Researcher: An asparagine in a loop just past an alanine-rich stretch of helix marks this site on arsenate reductase from Pseudomonadota. The binder is a nanobody.

The target sequence is: MIVVHHNPNCGTSRNVVAILRAAGYEPEIIDYITEGWTRPQLLGLLAAANLTPREALRTTKSPAKELGLLEDSVSEDEIFKQMLEHPVLVNRPLVCSPNGVKLCRPSEAVLNMIDNHPPENFRKEDGEPLNLTK

The starting nanobody is: QVQLVESGGGLVQPGGSLRLSCAASGFTFSDYVMTWVRQAPGKGPEWIAVIWANGTTLRTDSTKGRFTISRDNAKNTLYLQMTSLKPEDTALYYCAKVTGVIGFLKYRGPGTQVTVSS

The two are predicted to dock like this:
Amino acid sequence: MIVVHHNPNCGTSRNVVAILRAAGYEPEIIDYITEGWTRPQLLGLLAAANLTPREALRTTKSPAKELGLLEDSVSEDEIFKQMLEHPVLVNRPLVCSPNGVKLCRPSEAVLNMIDNHPPENFRKEDGEPLNLTK
Amino acid sequence: QVQLVESGGGLVQPGGSLRLSCAASGFTFSDYVMTWVRQAPGKGPEWIAVIWANGTTLRTDSTKGRFTISRDNAKNTLYLQMTSLKPEDTALYYCAKVTGVIGFLKYRGPGTQVTVSS
Repeated sequence: MIVVHHNPNCGTSRNVVAILRAAGYEPEIIDYITEGWTRPQLLGLLAAANLTPREALRTTKSPAKELGLLEDSVSEDEIFKQMLEHPVLVNRPLVCSPNGVKLCRPSEAVLNMIDNHPPENFRKEDGEPLNLTK
Repeated sequence: QVQLVESGGGLVQPGGSLRLSCAASGFTFSDYVMTWVRQAPGKGPEWIAVIWANGTTLRTDSTKGRFTISRDNAKNTLYLQMTSLKPEDTALYYCAKVTGVIGFLKYRGPGTQVTVSS
């Protein structure tokens, strides 16, 4: 079972879903923007992805700057607390498989989580092929 | 092969303190997120605290700041300092190497029993 914590307004998140489907997988899609995070859920995801709250923080196109979260003095606890209040603050997509959790940015990172890969003629939304050096 | 061995549990009076240790081997300890989990009789496992490789920690709300996770990467050892212990803290405590959302169940020790009773 593969789970994608998905932001449908994000190209990287959409490309991850498309890569998985082209490789023959049918991921479970969780729209975390709409669903939000519970504390145990987000803690487990970040721990499993080996990302501190600061490392997982979406710094652009989110309220991170307005909330003061970009300041070096802000604690990891405060960032995590704000992520629970403002789901968009968590970077995307977080992808879960039986073997781990990974933040798949760039979208090609999802290839390291799966055995089957998309066909060579697969193209991302922008028409570009997968960049396999990533 | 991953090995985790907990120690330091026992019977303690309410209000008391314990320090749990977890000796780790068979993997590069300093690279991994580590966690303490407890399981009380008849209940599911509960995450107590998480510590990242760089020393960042987060704790569950249920212990209300009474428990502190720490690590000594040079000694491949994880610790849980427990203070102001209460009967509801009675549980099997185990450490785990975090590798997935449910991965702490896969790479964990046998646990050490903490019993808080008058």

How do they meet?

Modeller: Every structure and binding effect here comes from calculation rather than experiment. Numbering is sequential along each chain, with no antibody scheme. The binder's V33 and W52 meet that asparagine, target N50. Binder W47, V50 and V98 lie along the target helix from L43 to A48, and binder R59 and D61 reach target R39.

Researcher: What does L58Y in CDR2 do?

Modeller: Computed binding goes down. The leucine rests against target L43, P53, D77 and F80. Tyrosine gives up P53 and hydrogen-bonds to target R39, which loses its bond to the backbone of binder R59. Other contacts shift too, so the larger ring may unsettle the fit.

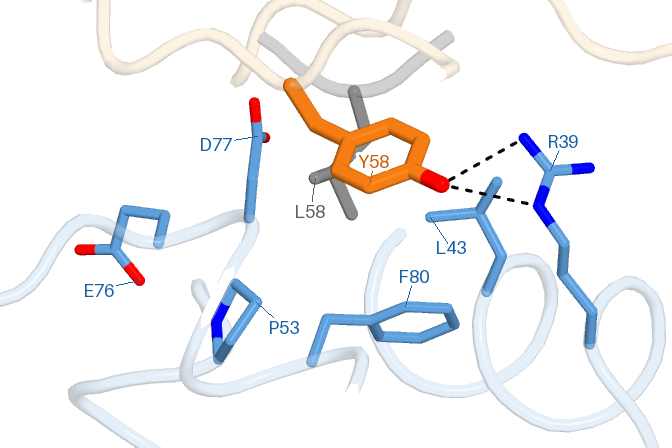
Binder mutation L58Y, with the old side chain gray, the new one orange, and target residues including R39, L43, P53 and F80 blue. Here and below, any dashes link polar atoms that lie close in one sampled model; only those that persist from model to model count as bonds in the text.

Researcher: And V33I in CDR1?

Modeller: That is a large predicted loss. Valine sits against target A47 and N50, whereas the isoleucine mutant cannot be placed reliably. There may be no room for an extra carbon.

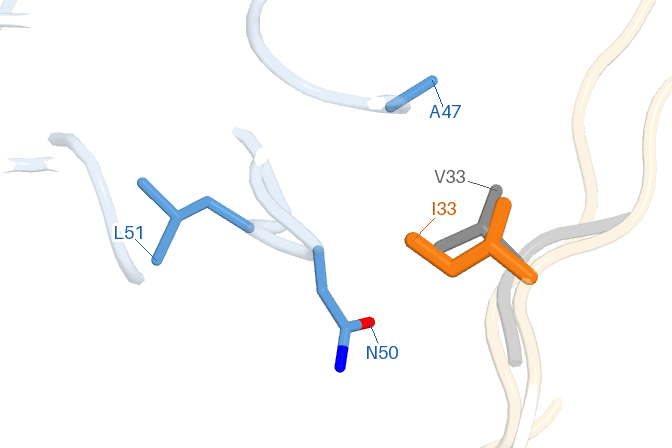
Binder mutation V33I beside target A47, N50 and L51.

Researcher: What about W52P in CDR2 with G100K in CDR3?

Modeller: The calculation strongly disfavors the pair. Tryptophan covers target L46, A47 and N50 through P53, and hydrogen-bonds to the L51 backbone, while the binder's glycine only grazes the target. The mutant has no dependable binding geometry. Losing the aromatic ring and its bond is a likely cause, though the lysine could contribute.

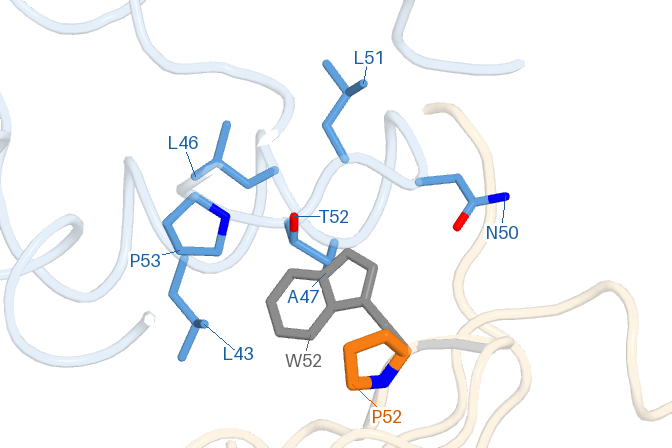
W52P laid onto the earlier design's pose, near target L46, A47 and N50 through P53.

Researcher: How does R59I in CDR2 fare with G100E?

Modeller: Predicted binding is about unchanged, so the starting design remains the incumbent. Binder position 59 loses its backbone hydrogen bond to target R39, and the glutamate only brushes the target around S97 and V101. Salt bridges form from binder D61 to target K81 and from binder K64 to target D77, but K64 also nears the like-charged K81. These changes may cancel.

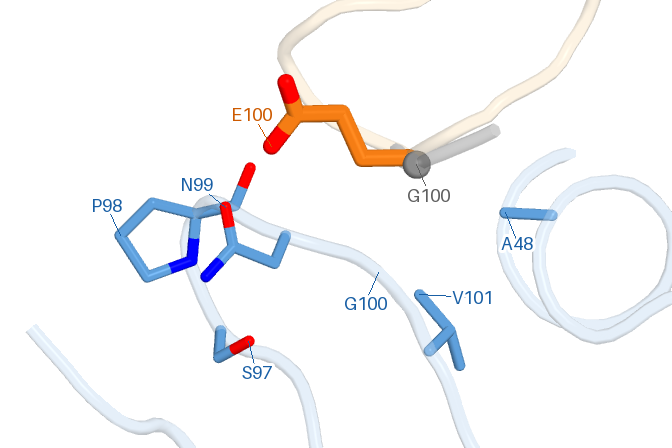
Binder mutation G100E near target A48 and S97 through V101.

Researcher: Suppose Y32N in CDR1 is combined with W52Y.

Modeller: That gives a predicted gain, and both mutations pass into the new incumbent. Tyrosine covers less of the target than tryptophan but keeps A47, N50, L51 and T52, along with the hydrogen bond to the L51 backbone. Binder R59 gains a salt bridge and a backbone hydrogen bond to target D77. Binder position 32 makes no lasting contact before or after, but neither mutation appears alone, so the credit cannot be divided.

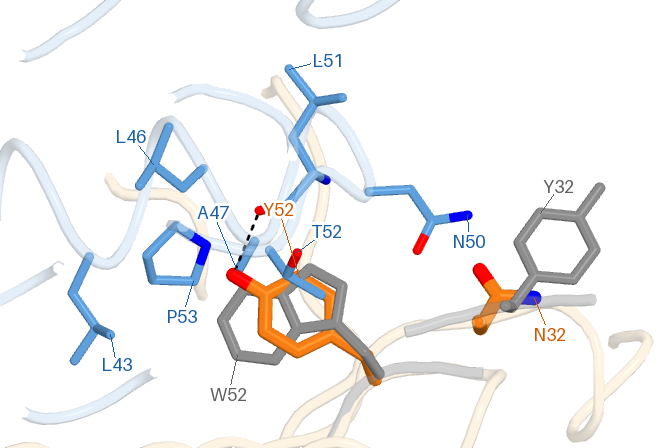
Binder mutations W52Y and Y32N, with target residues including A47, N50, L51 and T52.

Researcher: From there, what does T99L in CDR3 do?

Modeller: Predicted binding is much weaker. Threonine and leucine both merely skim target A48. Elsewhere, binder F104 comes away from target G44 and L45, and binder R59 loses its backbone bond to target D77. The bulkier side chain may displace CDR3.

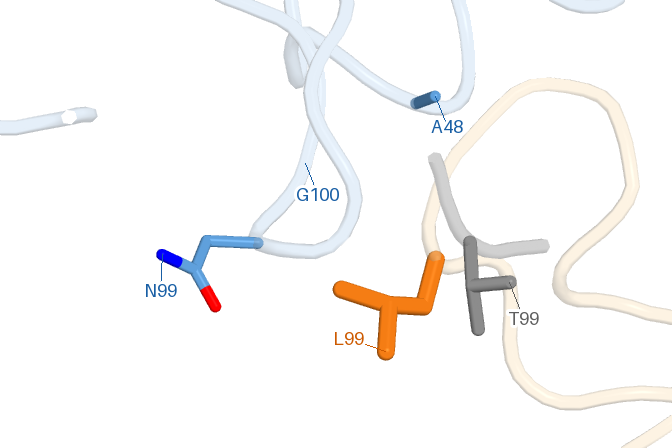
Binder mutation T99L near target A48, N99 and G100.

Researcher: And F104Y, in the same loop?

Modeller: Computed binding drops sharply. Phenylalanine lies on target G44, L45 and A48, but tyrosine holds no stable contact, and the salt bridge from binder R59 to target D77 goes too. This nonpolar patch probably offers a buried hydroxyl nothing to replace water.

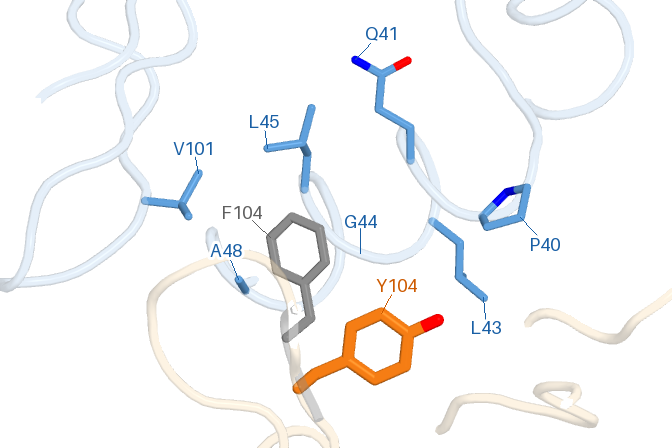
Binder mutation F104Y, with target residues including G44, L45 and A48.

Researcher: What happens with V33T and R59Q together?

Modeller: The mutant underperforms badly in silico. Threonine trades valine's packing against target A47 and N50 for a hydrogen bond to N50. Glutamine loses the salt bridge and backbone bond to target D77, and binder K64 approaches the like charge of target K81. Either mutation could be responsible, and the new hydrogen bond evidently does not compensate.

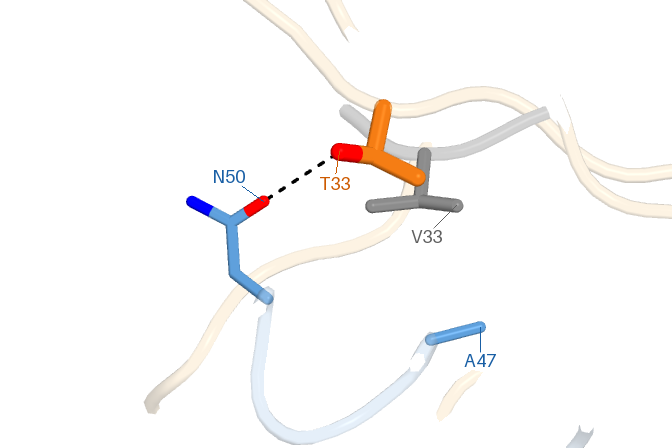
Binder mutation V33T beside target A47 and N50.

Researcher: How about Y52H?

Modeller: It is heavily disfavored by the calculation. Tyrosine spans target A47 and the loop from N50 to T52, while histidine yields no trustworthy arrangement. Although aromatic and able to donate a hydrogen bond, it may be too short or too polar to cover the loop and reach its backbone.

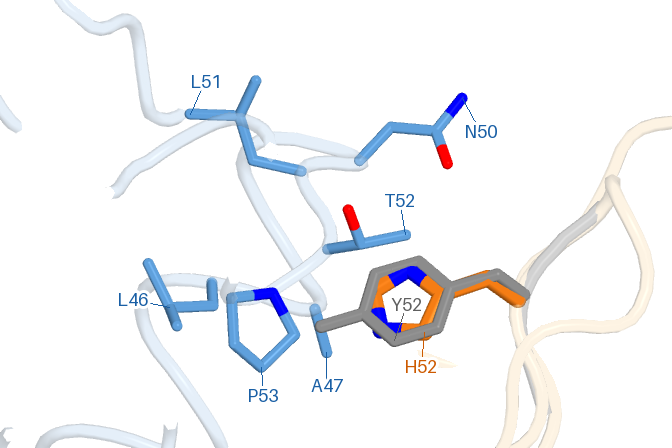
Binder mutation Y52H, with target L46, A47 and N50 through P53.

Researcher: What comes of V98I in CDR3?

Modeller: A large predicted loss. Both side chains touch target A47 and A48, so those contacts do not explain it. Binder F104, however, loses target L45 and A48, while binder V101 picks up L45. The added bulk may push the phenylalanine aside.

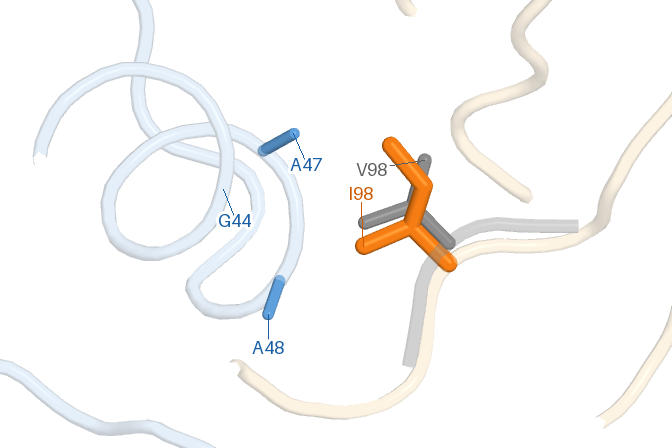
Binder mutation V98I beside target G44, A47 and A48.

Researcher: And Y52T with R59S?

Modeller: Computed binding falls steeply. The mutations remove the ring that lies on the target loop around L51 and the charge that pairs with target D77. No reliable complex emerges, and either removal might account for that.

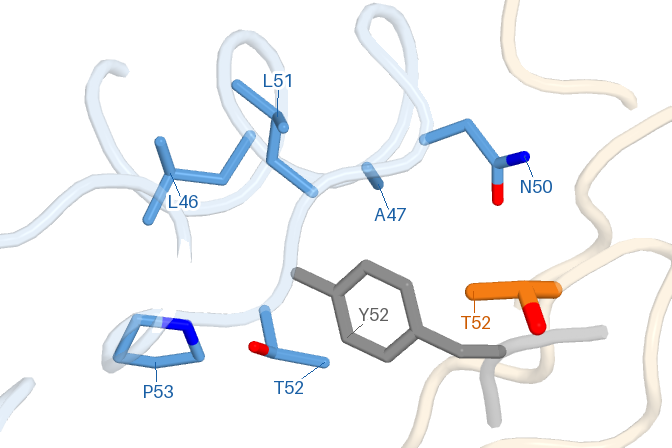
Binder mutation Y52T, with target residues including A47, N50 and L51.

Researcher: What about Y52V with V98M?

Modeller: Predicted binding is far weaker, and the nanobody's placement is uncertain. Valine lacks the tyrosine's reach and its hydrogen-bond donor for target L51, while methionine puts a long chain where a compact one meets target A47 and A48. Both are plausible costs that this mutant cannot separate.

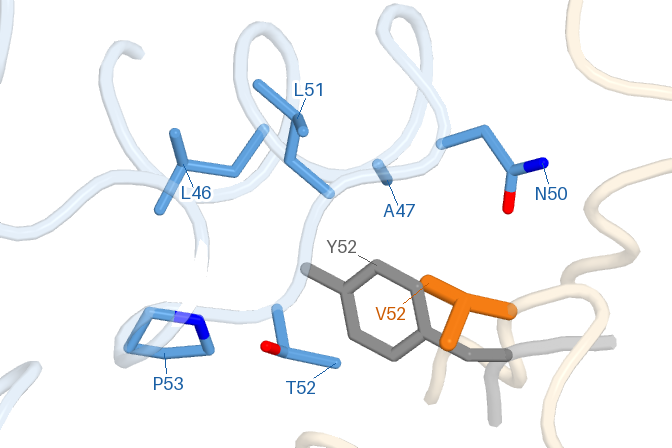
Binder mutation Y52V near target L46, A47 and N50 through P53.

Researcher: How does Y52R do alone?

Modeller: It underperforms by a wide margin in silico. Arginine has length and hydrogen-bond donors, yet no convincing bound structure results. A flexible, charged chain is presumably a poor substitute for a flat ring against target A47 and N50 through T52.

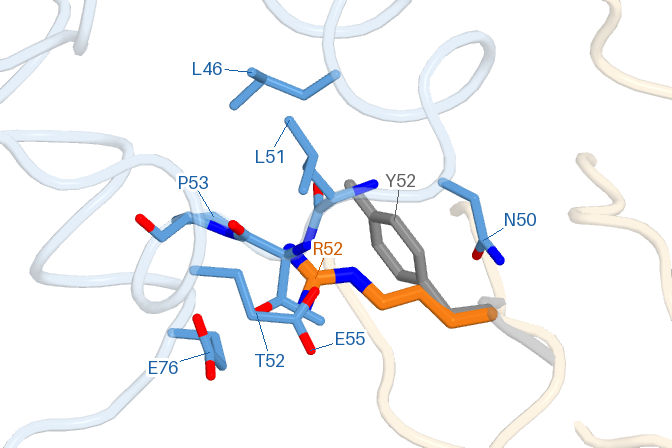
Y52R laid onto the earlier design's pose, with target residues including N50, L51, E55 and E76.

Researcher: What is the effect of A53P in CDR2 with F104L?

Modeller: Computed binding goes down. Proline, like alanine, only grazes target N50. Leucine fails to keep the phenylalanine's hold on target G44, L45 and A48, and binder R59 loses its backbone bond to target D77. The contacts point toward the missing ring, but an effect of proline cannot be excluded.

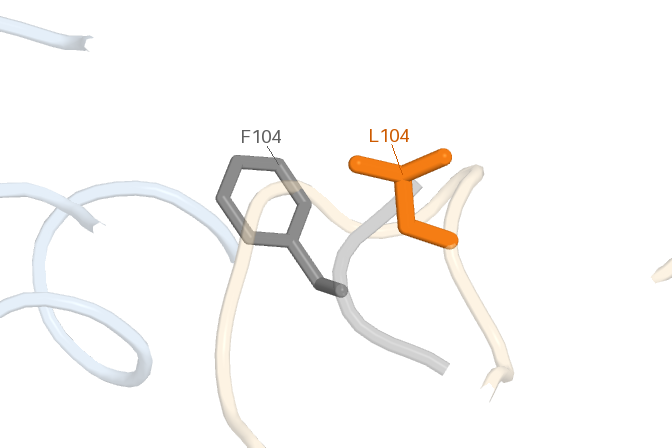
F104L with the old binder laid onto the new pose, and no target residue close enough to be drawn.

Researcher: And A53V?

Modeller: The calculation favors it, and it becomes the incumbent. Alanine hardly reaches target N50, whereas valine settles against it. That added packing seems to outweigh the contact lost between binder L58 and target L43.

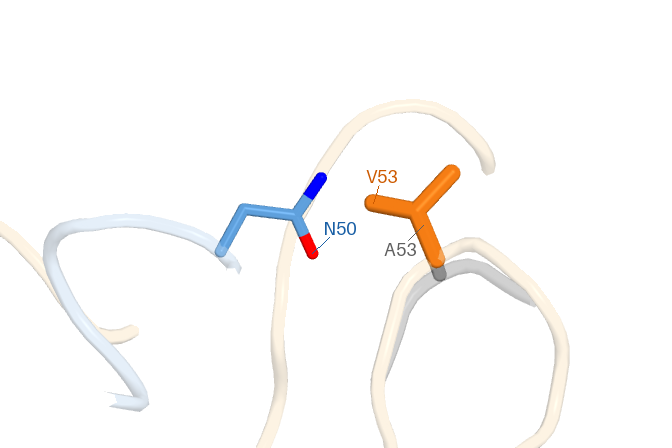
Binder mutation A53V beside target N50.

Researcher: Which design comes out best overall?

Modeller: The one carrying Y32N, W52Y and A53V. Its predicted binding is stronger than the starting nanobody's, and its interface is modelled with confidence.

Its sequence is: QVQLVESGGGLVQPGGSLRLSCAASGFTFSDNVMTWVRQAPGKGPEWIAVIYVNGTTLRTDSTKGRFTISRDNAKNTLYLQMTSLKPEDTALYYCAKVTGVIGFLKYRGPGTQVTVSS

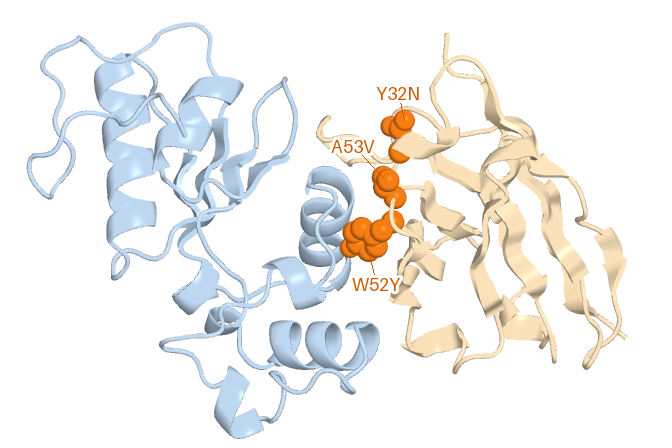
The whole final complex, with the target pale blue, the binder pale orange, and side chains that differ from the start as orange spheres.

Researcher: So what does this target want from a binder?

Modeller: The predictions favor closely fitted, mostly nonpolar packing on the target helix from G44 to A48 and the loop beyond it. At binder position 52, they favor a large aromatic residue that can hydrogen-bond to the target's L51 backbone, with tyrosine in the best design. Valines at binder positions 33 and 53 meet target N50, valine at 98 meets target A47 and A48, and phenylalanine at 104 lies on the helix. At the edge, binder L58 and R59 engage the area around target D77, though the case for arginine is less certain because it never changes alone.

The calculation disfavors extra bulk at binder positions 33, 58, 98 and 99, histidine or arginine at 52, and a hydroxyl on the ring at 104. New hydrogen bonds or salt bridges bring no predicted gain by their mere presence, so each needs weighing against the packing that is lost with it.